# Nanobody substitutions against a FeoA domain protein

The target is a FeoA domain protein from Clostridia.

Target sequence: MEKRKVLSKVEIGNLGKVLDINCEGDDRRRFLDLGVVKGTKIKPVLISPLGDPRAYEIRGSIIAFRKEDADKIEVFEV

Starting nanobody, numbered sequentially along the chain: QVQLVESGGGMVQPGGSLRLSCAASGFTLDTEAMSWVRRAPGKGPEWVSSINYDGSIILYADSVKGRFTISRDNAKNTLYLQMNSLKPEDTALYYCAKQTITGGRVKADWGQGTQVTVSS

In silico complex, binder last:
């Protein structure tokens, strides 16, 4: 059972606790502005009918991430 | 048998507004997540907006955020997309979709689409 993974691999309804953010510049700034830091709990709650993007609950807000963005966030799946 | 019938499309000038409707039958809207997806000429499908079964989760693509509003009327079993400040790049065939998530996979039922054309 793989618990350490990128956010895009967390199953709908499961919680991922952020371990690392693998990007720089504007993308990193955007994640930080959304409150995505080490220890942040993120839960995928909805998937589009195309299979991507997915919606994630982060600090009481719901944000859509495409796979390419979610792959930048490494989490421990709880 | 699930049926989704979109309407309300048409030709409109840039800056204009349209309200799309999606009449659902064979299920009730308050039991399923619903989405709008569009397909522009020469491009693949693009997700536009979603609303979950009880309306507690509402999402928009960045390209339409602040301009489009998804809503539903459970009494009429109808999903809506209010589109304001329309741009030529919003020109597309707009589909509504019913989505069911089972075991982490999505199953979608689609309507036939309604054409939106934004041109001067």

None of these binders has been made or assayed; all structures and binding effects are predictions.

## p.Val106Asn

What does replacing the binder's CDR3 residue Val106 with a polar asparagine do?

Prediction: The modelled interaction stays about as strong. Neither design settles into a reliable position on the target, so there are no contacts to compare. The starting design is kept.

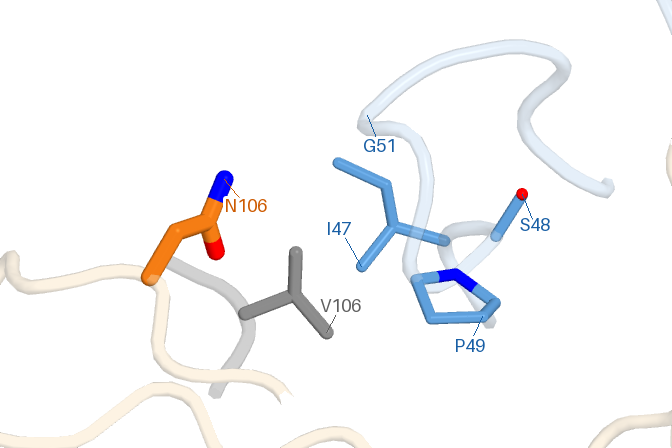
Close-up of p.Val106Asn, with the old side chain gray, the new one orange, and target Ile47, Ser48, Pro49 and Gly51 blue. Dashes in these pictures mark polar contacts in a single prediction; a bond that most other predictions lack is treated as absent in the text.

## p.Ser35Thr, p.Ile57Leu and p.Ile101Leu

How does the binder respond to a conservative substitution in each CDR?

Prediction: Predicted affinity falls. The substitutions mostly alter side-chain shape, but the binding mode is uncertain before and after, leaving the loss unexplained. None is carried forward.

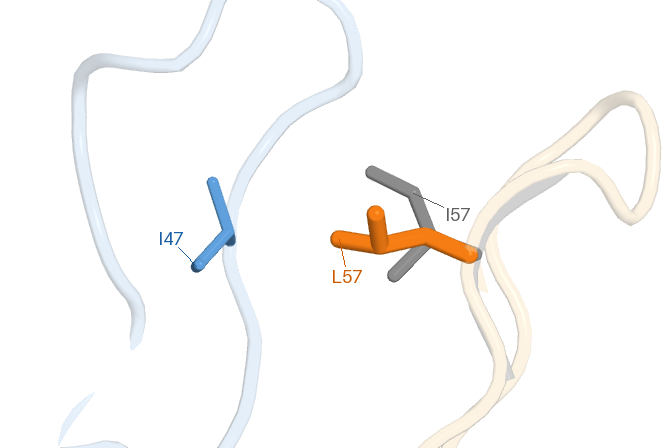
p.Ile57Leu with target Ile47, the starting binder superimposed on the variant's pose.

## p.Ser35Asp and p.Val106Ile

What if CDR1 gains a negative charge while CDR3 gains a larger hydrophobic side chain?

Prediction: Predicted binding is reduced. This variant also lacks a dependable placement, and neither substitution can be singled out. The starting design remains the best design so far.

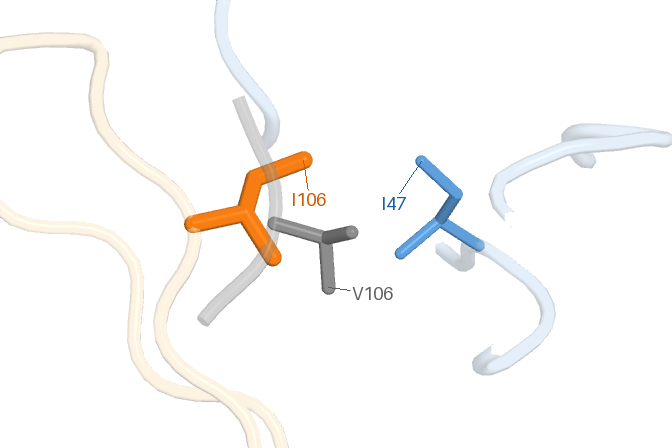
p.Val106Ile with target Ile47, the starting binder overlaid on the variant's pose.

## p.Ser50Asn, p.Leu59Ile and p.Ile101Gln

What comes of amides at binder positions 50 and 101, together with isoleucine at 59?

Prediction: The modelled interaction gets weaker. With the docking still unresolved, no contact accounts for the change, and the variant is set aside.

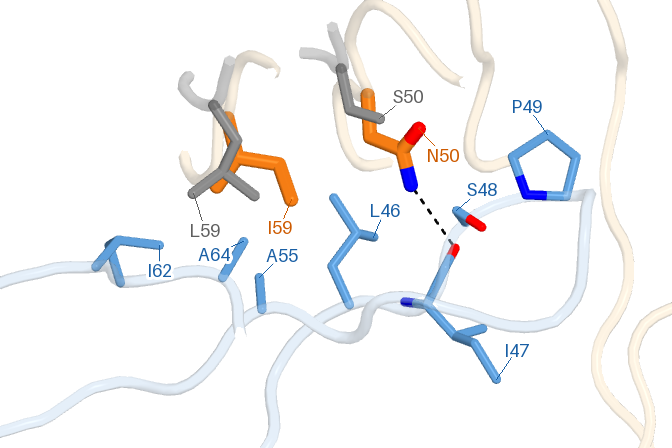
p.Leu59Ile and p.Ser50Asn with target Leu46 to Pro49, Ala55, Ile62 and Ala64.

## p.Leu59Ala and p.Val106Asn

What happens when asparagine at binder position 106 is paired with a small alanine at CDR2 position 59?

Prediction: Predicted affinity rises sharply, and a well-defined complex appears. Binder Asn106 rests against target Ile47 and hydrogen-bonds to the backbone of target Ser48, a bond that valine's side chain cannot make. Binder Ala59 only grazes target Leu46, Ala55 and Ile62.

Since p.Val106Asn alone makes little difference, the gain needs p.Leu59Ala, either by itself or in partnership. The shorter side chain may let the binder seat against this hydrophobic patch. This variant becomes the best design so far.

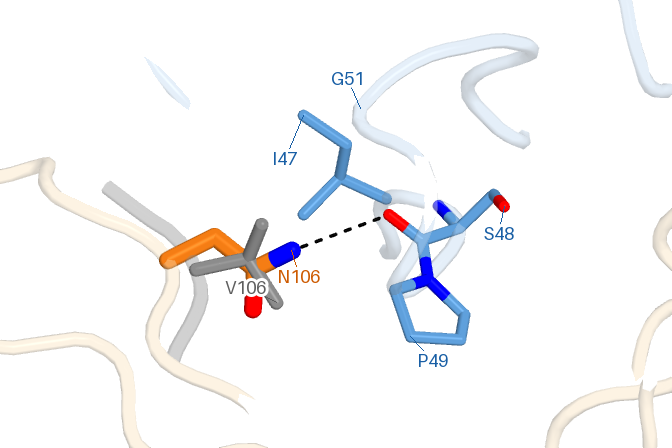
p.Val106Asn with target Ile47, Ser48, Pro49 and Gly51.

## p.Asn52Glu

How does a longer, charged glutamate fare at binder position 52 in CDR2?

Prediction: It is predicted to destabilize the complex greatly. Glu52 presses against target Leu46, which Asn52 only brushes. Elsewhere, however, binder Val37 loses its packing with target Pro49, and binder Asn106 loses both its contact with target Ile47 and its hydrogen bond to target Ser48. A carboxylate is a poor partner for leucine and may shift the binder. Asn52 stays.

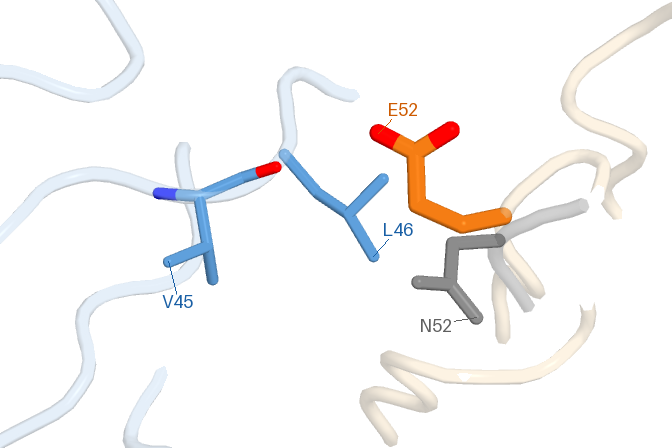
p.Asn52Glu with target Val45 and Leu46.

## p.Ser50Met, p.Ile57Trp and p.Ala97Arg

What is the effect of larger side chains at binder positions 50 and 57 in CDR2 and 97 in CDR3?

Prediction: The modelled interaction gets much weaker. In the best design so far, Ser50 lightly touches target Leu46 and Pro49, Ile57 lies against target Val45 and Leu46, and Ala97 meets target Pro49. The variant has no reliable placement and is dropped. Crowding is a plausible cause, though the substitutions cannot be judged separately.

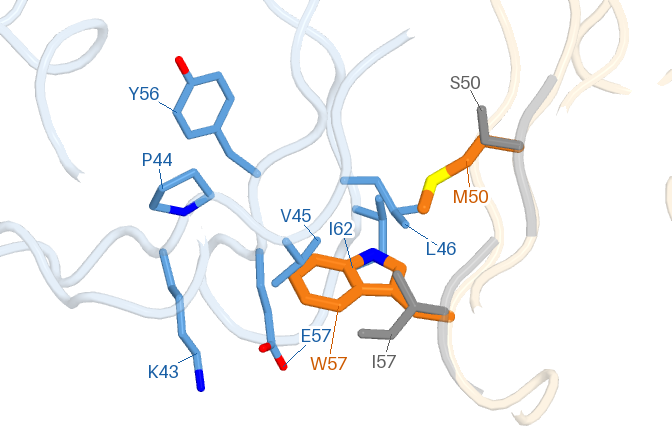
p.Ile57Trp and p.Ser50Met overlaid on the earlier design's pose, with target residues including Val45, Leu46 and Ile62.

## p.Ile57Gln and p.Ile58Val

What if the binder's neighbouring CDR2 isoleucines become glutamine and valine?

Prediction: Predicted affinity falls steeply, and the binding mode becomes uncertain. Ile57 covers target Val45 and Leu46, whereas Ile58 just reaches target Ile62. A polar amide probably suits that nonpolar surface poorly, but the shortening at 58 could also contribute. Both isoleucines are retained.

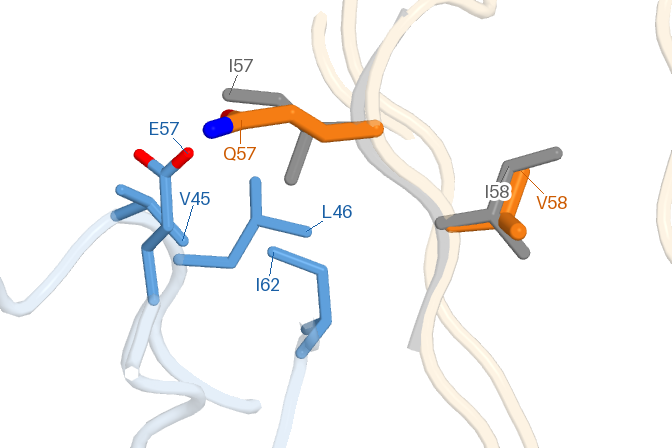
p.Ile57Gln and p.Ile58Val placed on the earlier design's pose, with target Val45, Leu46, Glu57 and Ile62.

## p.Asn106Asp

Does it matter whether binder position 106 carries an amide or an acid?

Prediction: With the acid, predicted binding is greatly reduced. Asn106 contacts target Ile47 and bonds to the backbone of target Ser48, while the variant cannot be placed with confidence. Aspartate is similar in size, so the likely causes are the loss of a hydrogen-bond donor or the cost of burying a charge. Asn106 is kept.

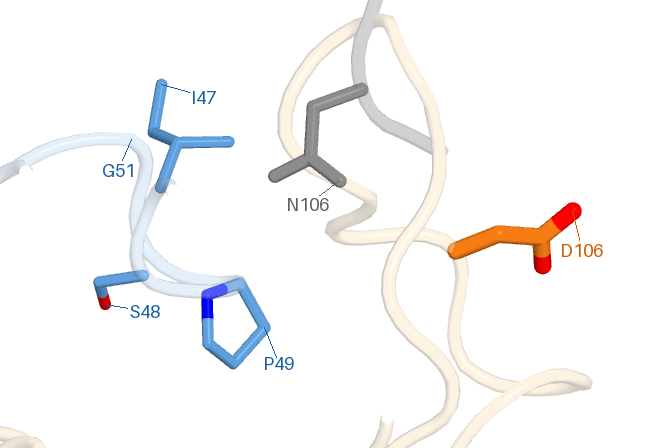
p.Asn106Asp superimposed on the earlier design's pose, with target Ile47, Ser48, Pro49 and Gly51.

## p.Thr31Asn, p.Ala33Val and p.Ala108Val

What follows when binder Ala33 in CDR1 and Ala108 in CDR3 become valines, and Thr31 becomes asparagine?

Prediction: The modelled interaction gets stronger. Val33 packs against target Leu46, where Ala33 has no lasting contact, and position 108 meets target Pro49 before and after. Position 31 has no consistent target contact in either form. Binder Asn106 gives up its packing with target Ile47.

The added hydrophobic surface may outweigh that loss, although no substitution is isolated here. All three are carried forward.

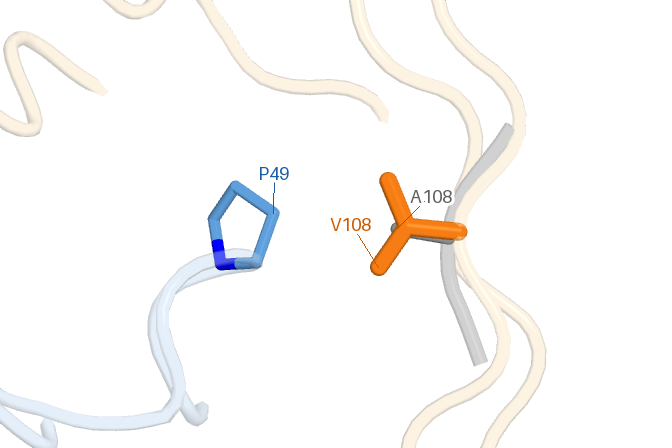
p.Ala108Val with target Pro49.

## p.Thr100Ser

What does removing a methyl group from the binder's CDR3 residue Thr100 do?

Prediction: Predicted affinity falls. Neither threonine nor serine engages the target steadily, so the contacts offer no explanation. Threonine's branched side chain might help shape the loop, and it is retained.

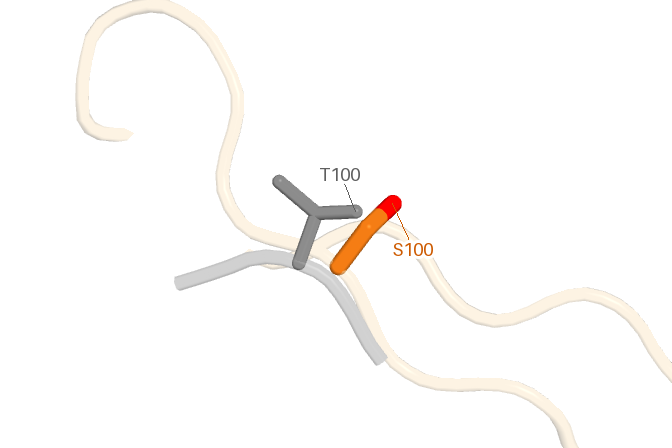
p.Thr100Ser, with no target residue near enough to be drawn.

## p.Gln99Asn

How does a shorter amide behave at binder position 99 in CDR3?

Prediction: It is predicted to stabilize the complex. Like glutamine, Asn99 hydrogen-bonds to the backbone of target Ile47 and sits against target Pro49. In addition, binder Ser50 now packs against target Leu46. Making the same bond with a shorter side chain may draw the surfaces together. This variant is now the best design so far.

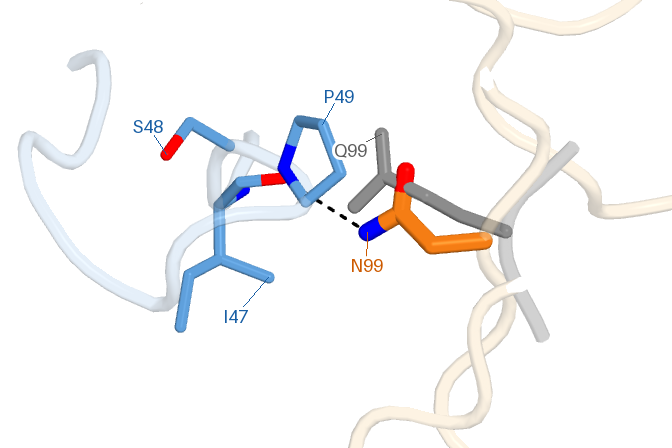
p.Gln99Asn with target Ile47, Ser48 and Pro49.

## p.Ile58Val and p.Ala97Leu

What results from trimming binder Ile58 while enlarging binder Ala97?

Prediction: Predicted binding is sharply reduced. Position 58 still skims target Ile62, and position 97 still meets target Pro49. However, packing is lost between binder Trp110 and target Pro49, and between binder Ser50 and target Leu46.

Leucine may wedge the surfaces apart, as arginine at 97 may also do. Yet both variants containing p.Ile58Val fare badly too, so the cause remains open. Neither substitution is kept.

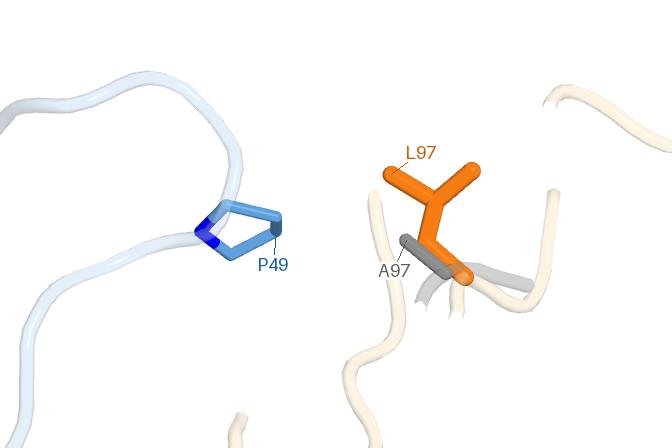
p.Ala97Leu with target Pro49.

## p.Ala59Leu and p.Asn99Gln

What if binder positions 59 and 99 return to their starting residues?

Prediction: The modelled interaction gets far weaker. Gln99 keeps the contacts of Asn99. Leu59 packs against target Ala55 and Ile62, which alanine only brushes, and binder Ile57 gains contact with target Ile62. But Ile57 leaves target Val45, and binder Val33 and Ser50 lose their packing with target Leu46.

The longer side chains seem to tilt the binder away from target Val45 and Leu46, so closer local contact may come at the expense of overall fit. Ala59 and Asn99 stay.

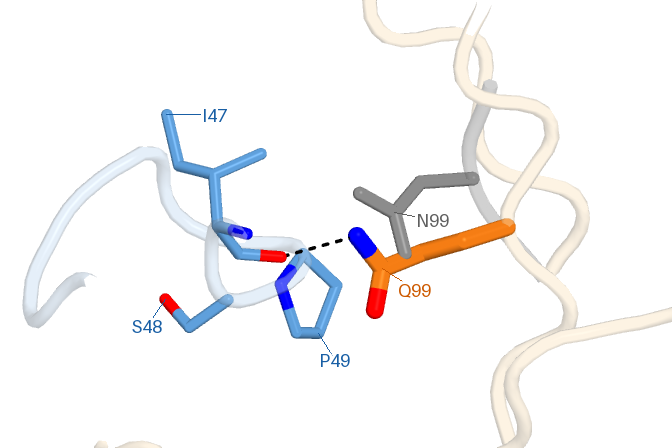
p.Asn99Gln with target Ile47, Ser48 and Pro49.

## p.Tyr53His

How does histidine compare with tyrosine at binder position 53 in CDR2?

Prediction: Predicted binding is essentially unchanged. Neither ring makes a persistent contact with the target, which may explain the tolerance. The best design so far keeps Tyr53.

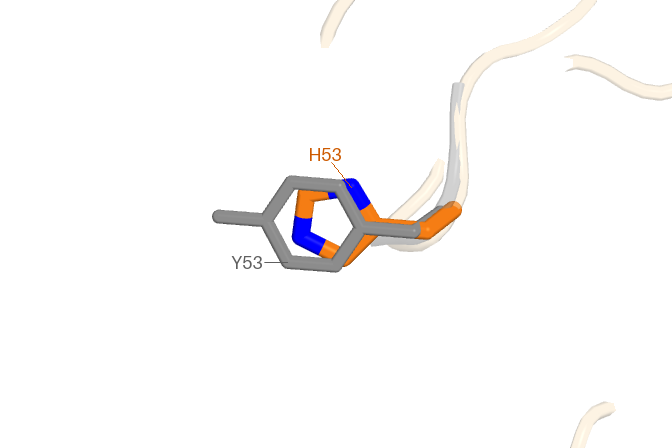
p.Tyr53His, with no target residue close enough to appear.

## p.Ser35Asp and p.Ala59Ser

What do a charge at binder position 35 and a hydroxyl at 59 do together?

Prediction: They are predicted to destabilize the complex severely. Beforehand, Ser35 lies against target Pro49 and Ala59 grazes target Ala55 and Ile62; afterwards, the binder has no clear docking position. Both substitutions add polarity beside nonpolar side chains, probably making it costlier to shed water, though their shares are unknown. The variant is discarded.

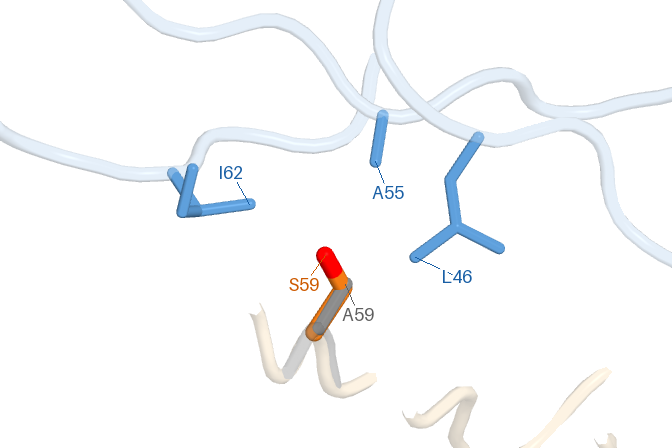
p.Ala59Ser overlaid on the earlier design's pose, with target Leu46, Ala55 and Ile62.

## Which design is best overall?

The best design carries p.Thr31Asn, p.Ala33Val, p.Leu59Ala, p.Gln99Asn, p.Val106Asn and p.Ala108Val. Its predicted binding is greatly improved over the start, and its interface is modelled with confidence.

Final sequence: QVQLVESGGGMVQPGGSLRLSCAASGFTLDNEVMSWVRRAPGKGPEWVSSINYDGSIIAYADSVKGRFTISRDNAKNTLYLQMNSLKPEDTALYYCAKNTITGGRNKVDWGQGTQVTVSS

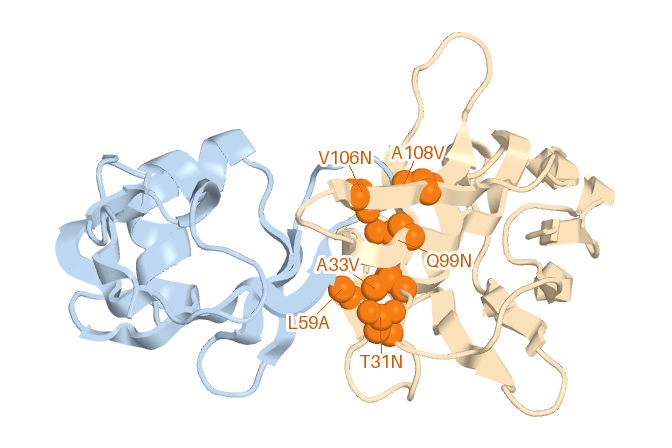
The whole final complex, with the target pale blue, the binder pale orange and side chains that differ from the start as orange spheres.

## What does this target want from a binder?

The predictions favor a close, largely hydrophobic fit around target Val45 to Leu50. Binder Val33, Ser50 and Ile57 gather around target Leu46, and binder Ile101 covers target Ile47. Target Pro49 is surrounded by the binder's small Ser35 and Ala97, along with Asn99, Val108 and Trp110. The binder's framework contributes too: Val37, Pro45 and Trp110 meet target Leu50, Trp47 lies against target Ser48, Pro53 and Ala64, and Asp62 forms a salt bridge with target Arg30.

For the backbone of target Ile47 and Ser48, the predictions favor short, neutral amides, supplied by binder Asn99 and Asn106. Elsewhere in the binder they favor alanine at 59, moderate hydrophobic side chains at 33, 57 and 108, and threonine over serine at 100.

They disfavor acids at binder positions 52 and 106. On the less direct evidence of combined substitutions, they also disfavor an acid at 35, added bulk at 50, 59 or 97, added polarity at 57 or 59, and valine at 58.